Mutating a nanobody against a fungal MYB domain protein

The target was a MYB DNA-binding domain-containing protein from Onygenales.

Target sequence: MPDPAPRPRGPKLKFTPEEDSLLVELKENKNLTWKQIADFFPGRTSGTLQVRYCTKLKAKATVWTDEAVQRLRNAIQDYENDRWRVIATKVGSGFSPAACREKAAEL

Starting nanobody, numbered sequentially along its chain: QLQLVESGGGLVQAGGSMRLSCAASGFTNIMYMGWHRQAPGKQRELVAKIQYMVIKYDDSVKGRFTISRDNTKNTVYLQMNSLKVEDTAVYYCAAIAESGIRATLYWGQGTQVTVSS

Predicted starting complex, target first:
């Protein structure tokens, strides 16, 4: 059997992606109580784990109201209108958005 | 296939001793191995664990039970001494294996320990 995994490094105050993944697995796929879940997280209380899960990790259904869809359309349009200005800035002085767009079409 | 197989359970008189074994196969990057137990009508509860090289015991078994592991055999053991009737339960091996950021909890099938007065 391989040796146990090394203890995760870093501050105990911040949740790591590994801790988040385990927390979701234990709550959603193993249906453990918060007291039982705490047995797998040294240094975390059941209350802290419950708060983390309920506020940051629990998936929510996406609700696409007509208003939300319109906000998405507007955001996409705003990005497309600004795309070539941003690209030209990254290329550097002397390269207009139009020039960058024309040259990009040849690539 | 990932498997945890417990053995060593059975019937024992109060005051006696028993050793449980849990053989793990197919596992890599195990960060947790432990023993949990479930008495009739109760929830499964931690008995002893080895996690990130740290050993911890439930207060009810401290001084009586010892967890250890043999890395060469992928096996964890629970030595149970001074057994009491209230130790009667199904004992389950647990392991958590990590792959990247993902971790999964695995349970064995359980082994019955019955302590008679």
């Amino acid at each position: 059997m391989p040796d146990p995994a090394p203890r995760p490094r870093g501050p105990k105050l911040k949740f790591t992606p590994e801790e988040d993944s385990l927390l979701v697995e234990l709550k959603e796929n193993k249906n453990l109580t918060w007291k039982q879940i705490a047995d797998f997280f040294p240094g975390r209380t059941s209350g802290t784990l419950q708060v983390r899960y309920c506020t940051k990790l629990k998936a929510k259904a996406t609700v696409w109201t007509d208003e939300a869809v319109q906000r998405l359309r507007n955001a996409i349009q705003d990005y497309e209108n600004d795309r070539w200005r941003v690209i030209a800035t990254k290329v550097g002085s002397g390269f207009s958005p139009a020039a960058c767009r024309e040259k990009a079409a040849e690539l | 296939q990932l498997q945890l197989v417990e053995s060593g359970g059975g019937l024992v008189q109060a005051g006696g001793s028993m050793r449980l074994s849990c053989a793990a196969s197919g596992f890599t990057n195990i960060m947790y191995m432990g023993w949990h137990r479930q008495a009739p009508g109760k929830q499964r509860e931690l008995v002893a664990k080895i996690q990130y090289m740290v050993i911890k015991y439930d207060d009810s078994v401290k001084g009586r039970f010892t967890i250890s592991r043999d890395n060469t055999k992928n096996t964890v053991y629970l030595q149970m001494n001074s057994l009491k009737v209230e130790d009667t339960a199904v004992y389950y091996c647990a392991a958590i294996a990590e792959s990247g950021i993902r971790a999964t909890l695995y349970w064995g099938q359980g082994t019955q320990v019955t302590v008679s007065s």

All structures and changes in binding described here were predicted by computation, not measured.

Round 1. Predicted binding affinity following M33L+G100K turned out lower. The binder's Met33, in CDR1, had rested against target Met1, while Gly100 in CDR3 only grazed target Glu18. The variant could not be placed reliably on the target, and neither mutation could be singled out. The starting design remained the parent.

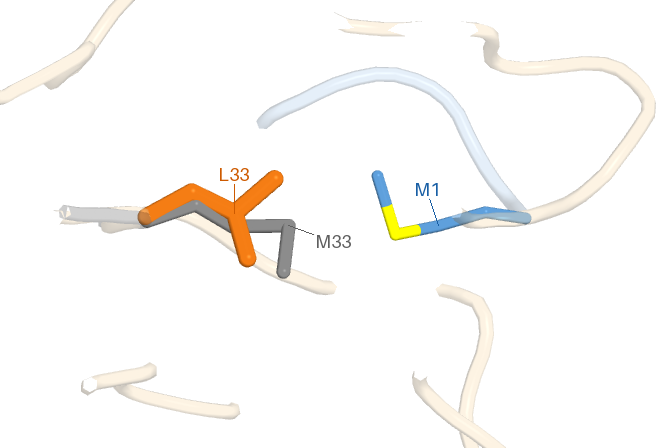
M33L on the parent's pose beside target Met1, with the old side chain gray, the new one orange and the target blue. Dashes in these pictures mark polar contacts in a single prediction; the discussion ignores those that don't recur across predictions.

Round 2. Swapping in Q51H+I101G gave a far weaker predicted binder, and the parent was kept. Gln51 in CDR2 had hydrogen-bonded to the backbone of target Phe40 and leaned on Pro42, while Ile101 in CDR3 lay against target Pro17 and Glu18. No dependable pose emerged. Histidine may not reproduce glutamine's hydrogen-bond geometry, and glycine has no side chain to pack, so either could have contributed.

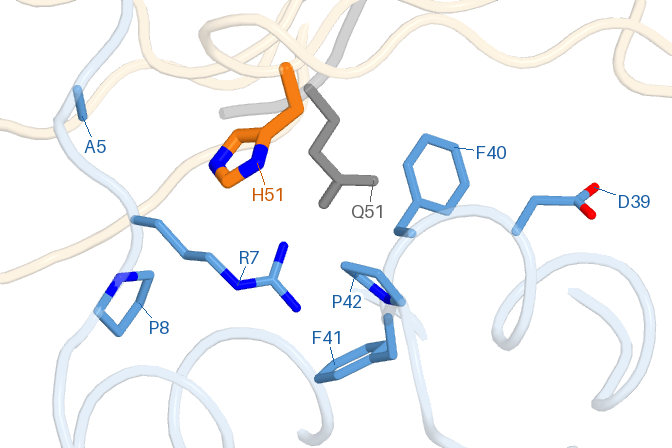
Q51H on the parent's pose, near target Asp39, Phe40 and Pro42.

Round 3. The computed consequence of I30Y+G100E for complex formation was a large loss, so the pair was dropped. The binder's Ile30 had contacted target Met1, and its Gly100 lay at the edge of target Glu18. A new glutamate might repel Glu18, or tyrosine might crowd Met1, but the modelled complex was too uncertain to tell.

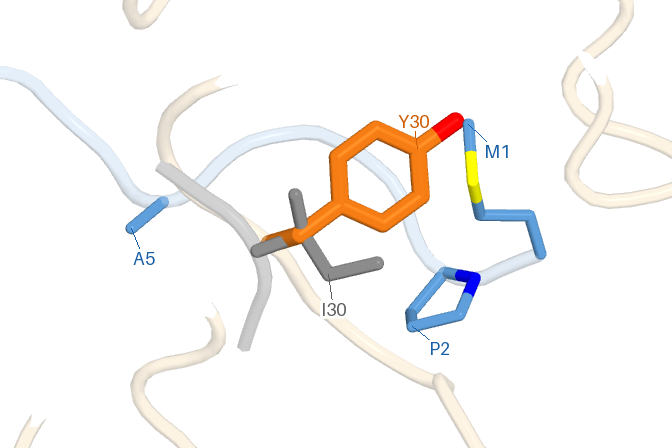
I30Y on the parent's pose, near target Met1, Pro2 and Ala5.

Round 4. Modelled affinity after Y52R+I101G came out far lower, and the parent stood. Tyr52 in CDR2 had lain along target Pro6, Arg7, Pro8 and Pro42. The variant found no convincing placement. Aromatic rings pack well against prolines, whereas arginine would bring positive charge near target Arg7, although losing the binder's Ile101 side chain may also have mattered.

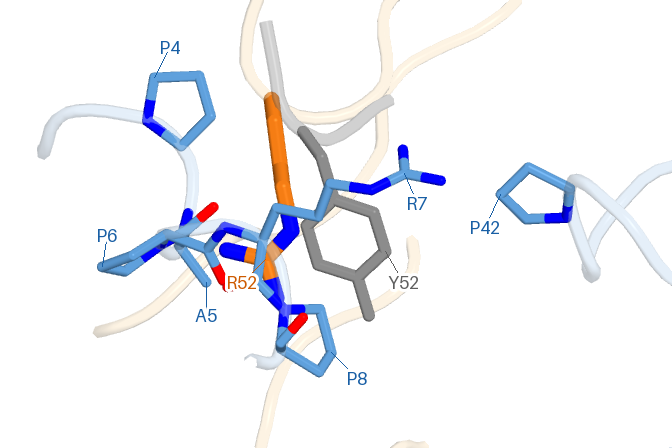
Y52R on the parent's pose, among target Pro6, Arg7, Pro8 and Pro42.

Round 5. With V54S+T104R swapped in, the nanobody ended up a stronger predicted binder and became the parent. Thr104 in CDR3 had only brushed target Glu25, but the longer, positively charged arginine packed against it and formed a salt bridge. The pose shifted, bringing the binder's Ile101 against target Tyr79. Binder position 54 made no lasting contact as valine or serine, which made arginine the likelier contributor, though this round alone could not separate them.

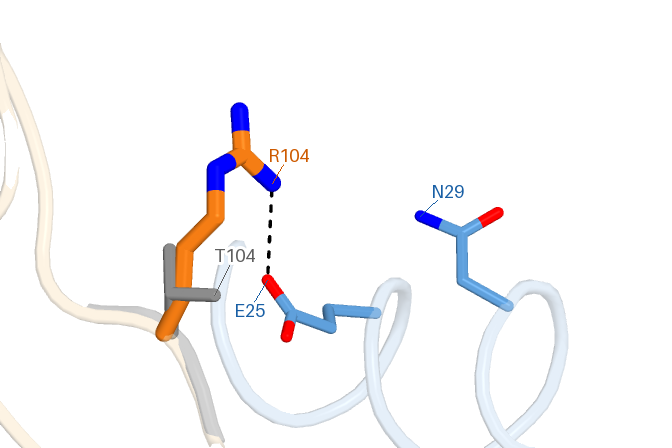
T104R near target Glu25 and Asn29, with the old binder laid onto the new pose.

Round 6. For complex formation, R104T meant a predicted loss. Threonine still packed against target Glu25 and hydrogen-bonded to it, but the salt bridge disappeared, the pose moved, and the binder's Ile101 left target Tyr79. This lone reversal showed that arginine was favored in this parent, plausibly through charge pairing. Arg104 was retained.

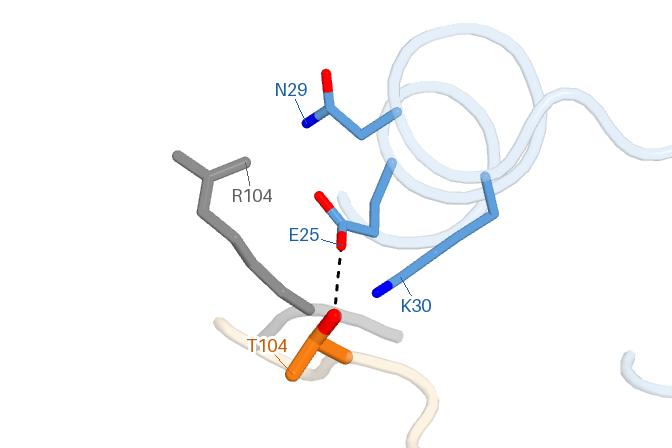
R104T beside target Glu25, Asn29 and Lys30.

Round 7. Expected affinity following Y32K+K49R was far lower, and neither mutation was kept. The binder's Tyr32 had packed against target Phe40, and its Lys49 had hydrogen-bonded to the backbone of target Asp39. With no trustworthy pose, the causes could only be inferred: lysine would put a charge where two rings had met, and arginine's broader tip might fit the backbone site poorly.

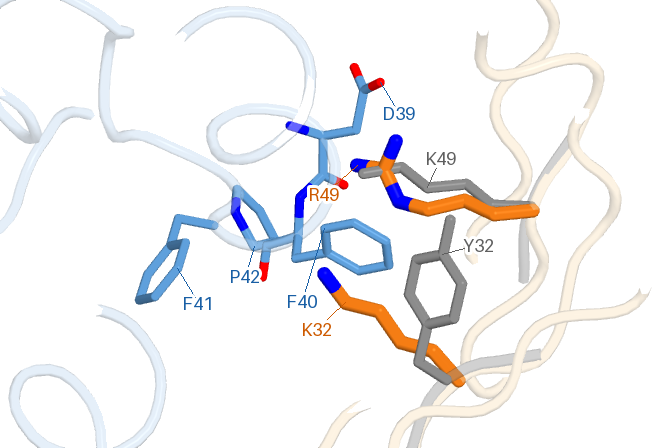
Y32K+K49R on the parent's pose, near target Asp39 and Phe40.

Round 8. Introducing Q51F+L105W left a much weaker binder in the prediction, with no settled pose, so the parent stayed. Leu105 in CDR3 had nestled against target Leu26, Lys30 and Phe40, with a backbone hydrogen bond to Lys30. Tryptophan may have been too bulky there, while phenylalanine at binder position 51 had no polar group to replace glutamine's hydrogen bond.

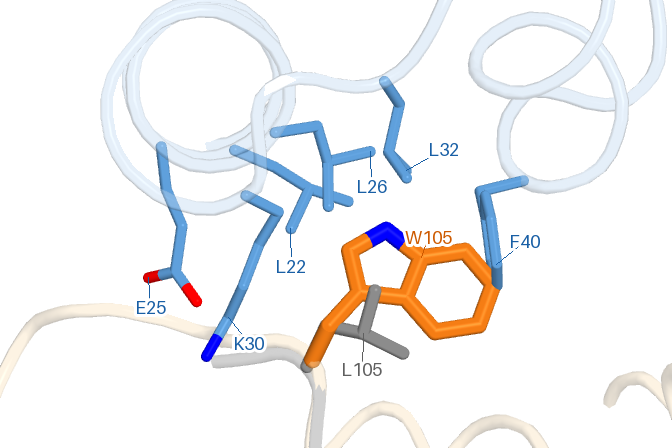
L105W on the parent's pose, among target Leu26, Lys30 and Phe40.

Round 9. The modelled effect of I96Y on complex formation was a large loss. Ile96 in CDR3 had packed against target Leu22 and Phe40, and replacing it was enough to leave the binder without a reliable placement. That hydrophobic patch probably suited a compact aliphatic side chain better than a long ring with a polar tip. The parent kept Ile96.

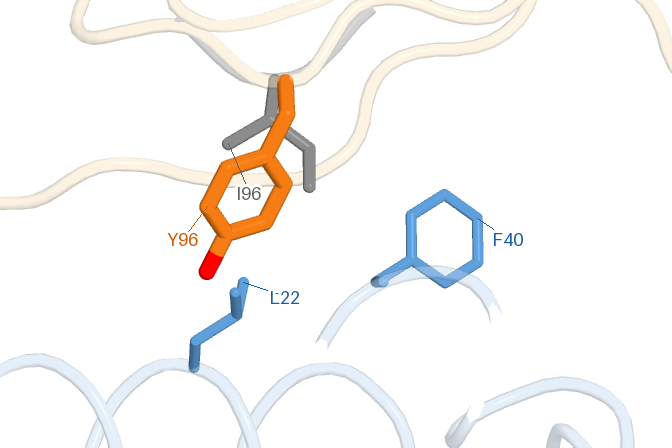
I96Y on the parent's pose, beside target Leu22 and Phe40.

Round 10. Predicted affinity following Q51Y turned out far lower, so the binder's Gln51 stayed. Its contacts with target Phe40 and Pro42 gave way to an unresolved complex, and here no second mutation shared the blame. A slender, flexible glutamine could presumably reach the Phe40 backbone in a way that a rigid tyrosine could not.

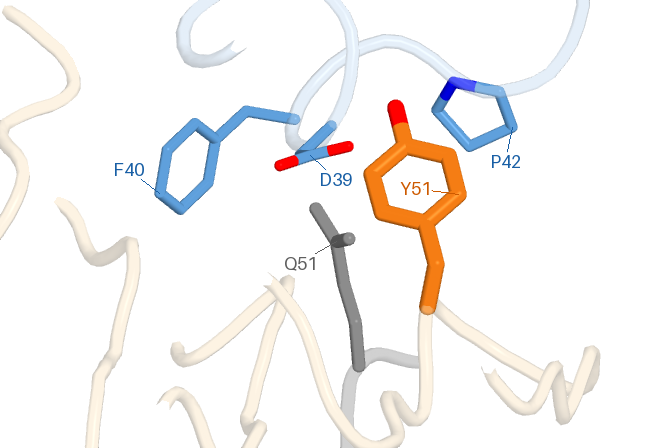
Q51Y near target Asp39, Phe40 and Pro42.

Round 11. Swapping in R102L+L105W produced a far weaker computed binder that could not be positioned with confidence, and it was set aside. The binder's Arg102 had only skimmed target Ser21, whereas its Leu105 was well packed. Tryptophan at 105 had now featured in two large losses, making it the main suspect, although it was never tested alone.

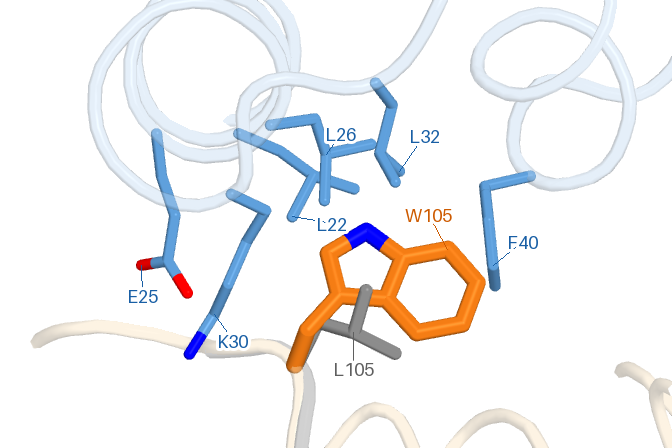
L105W on the parent's pose, with target Leu22, Leu26, Lys30 and Phe40.

Round 12. The predicted consequence of Q51M+A103V for the complex was a large loss, leaving the parent unchanged. No clear pose was obtained. Methionine resembles glutamine in size but lacks the amide that had bonded to target Phe40. The binder's Ala103 had lightly touched target Leu22 and Glu25, where a branched valine might also have been awkward.

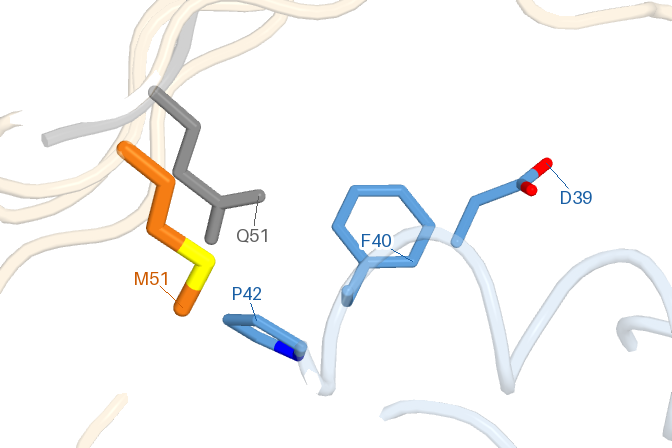
Q51M near target Asp39, Phe40 and Pro42.

Round 13. Computed affinity after Y32F+R102K came out lower, and the pair was discarded. Phe32 packed against target Phe40 as tyrosine had, and Lys102, like arginine, only grazed target Ser21. Elsewhere the binder's Ile101 lost touch with target Tyr79, but the contacts at the mutated positions did not explain the decline.

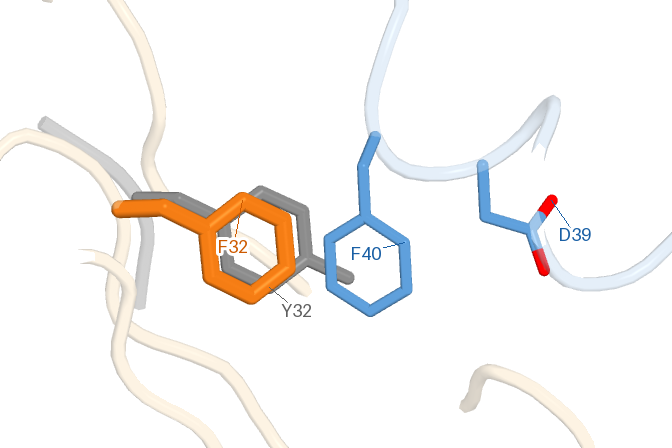
Y32F beside target Asp39 and Phe40.

Round 14. With E98V swapped in, the nanobody ended up a stronger predicted binder and took over as parent. Position 98 in CDR3 had no persistent target contact before or after, but the pose shifted. The binder's Ala103 gained a backbone hydrogen bond to target Ser21 and packing against Leu22. Meanwhile its Ile101 left target Tyr79, and its Arg104 lost the salt bridge to target Glu25. The benefit was probably indirect, perhaps from removing a negative charge or changing how the loop sat.

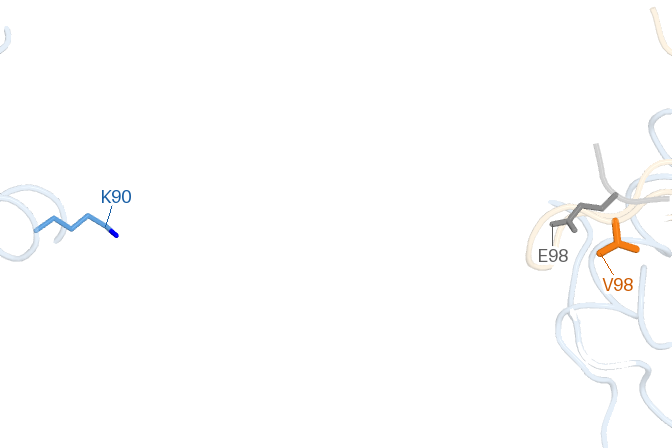
E98V with target Lys90.

Round 15. For complex formation, M53G+R104T brought a predicted gain, and both mutations were carried forward. Binder position 53 made no stable contact as methionine or glycine. Arg104 had still packed against target Glu25, whereas threonine merely brushed Glu25 and Lys30. With its salt bridge already gone, arginine may have been cheaper to lose than in round 6. The contacts did not account for the gain, and neither mutation could be credited alone.

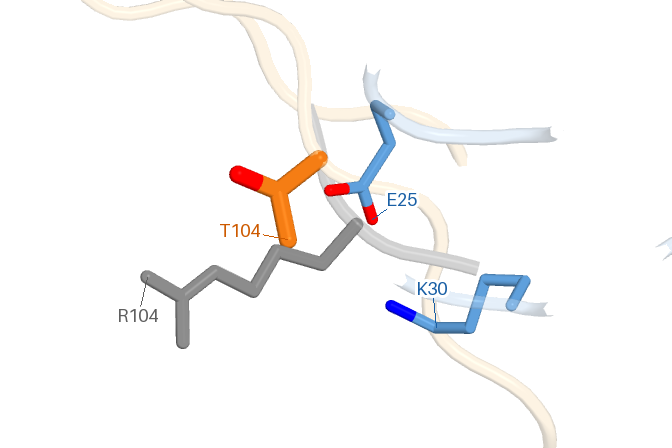
R104T beside target Glu25 and Lys30.

Round 16. Modelled affinity following Q51Y+I101G turned out far lower, and the parent was retained. Tyr51 kept the packing against target Pro42 but lost the hydrogen bond to Phe40, supporting the inference from round 10. Ile101 had by now formed a backbone hydrogen bond to target Ser21, which glycine reduced to a glancing touch. In the shifted pose, the binder's Trp107 met target Phe40, while its Tyr52 parted from target Arg7.

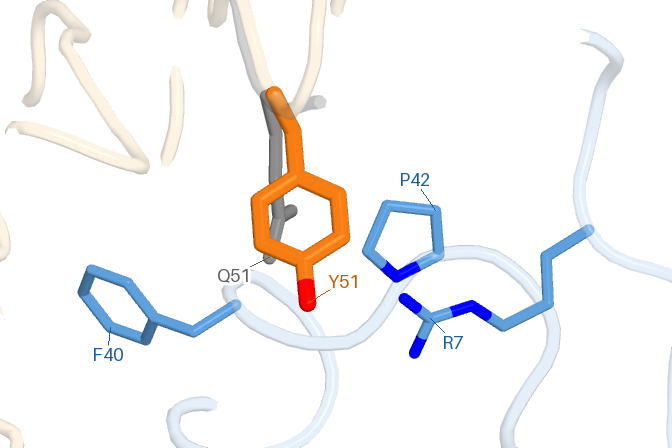
Q51Y near target Arg7, Phe40 and Pro42, with the old binder laid onto the new pose.

Round 17. Swapping in S54V left the nanobody predicted to bind about as well as the parent, which kept Ser54. Neither side chain held a steady contact with the target. This indifference agreed with arginine having supplied the gain in round 5.

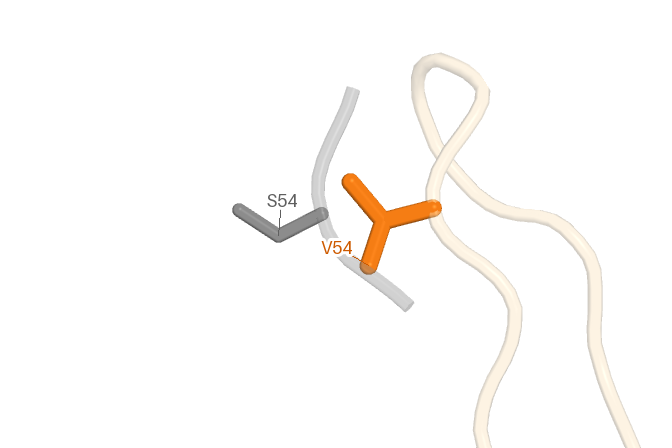
S54V, with no target residue close enough to be drawn.

The best design overall came from round 15: QLQLVESGGGLVQAGGSMRLSCAASGFTNIMYMGWHRQAPGKQRELVAKIQYGSIKYDDSVKGRFTISRDNTKNTVYLQMNSLKVEDTAVYYCAAIAVSGIRATLYWGQGTQVTVSS

It differed from the start by M53G+V54S+E98V and was predicted to bind far better, with moderate confidence in the modelled interface.

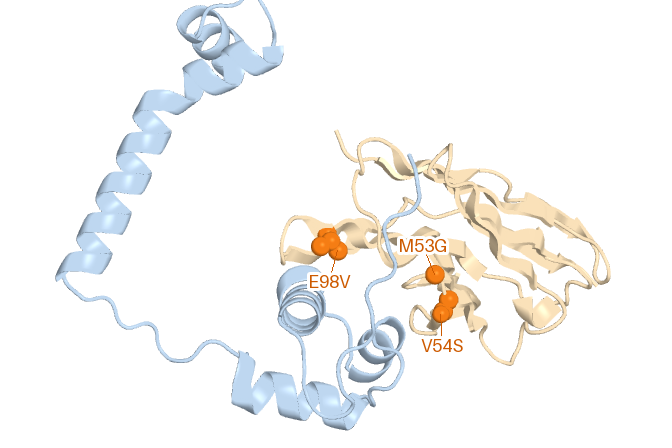
The whole final complex, with the target pale blue, the binder pale orange and the side chains that differ from the start as orange spheres.

The predictions favored a binder that surrounded target Phe40 and the nearby Leu22 and Leu26. The binder's Tyr32 and His36 supplied rings, and its Ile96 and Leu105 supplied medium-sized aliphatic side chains, with little Ala103 against target Leu22. Polar contacts accompanied this packing: the binder's Gln51 amide and Lys49 amine reached the target backbone at Phe40 and Asp39, respectively, while the CDR3 backbone bonded to target Ser21, Glu25 and Lys30. The binder's aromatic Tyr52 covered target Pro6 and Arg7, and framework Arg44, Leu46 and Asn74 met target Gln36, Asp39 and Met1.

The clearest things to avoid were tyrosines at binder positions 51 and 96, each harmful alone in the predictions. Paired mutations also argued, less directly, against other replacements for Gln51, tryptophan at 105, glycine at 101, and charged residues at 32, 52 or 100. Arginine at 104 was favored in a pose that paired it with target Glu25, but appeared dispensable otherwise. Overall, the predictions favored preserving the central contacts and varying loop positions, such as 98, that had no steady hold on the target.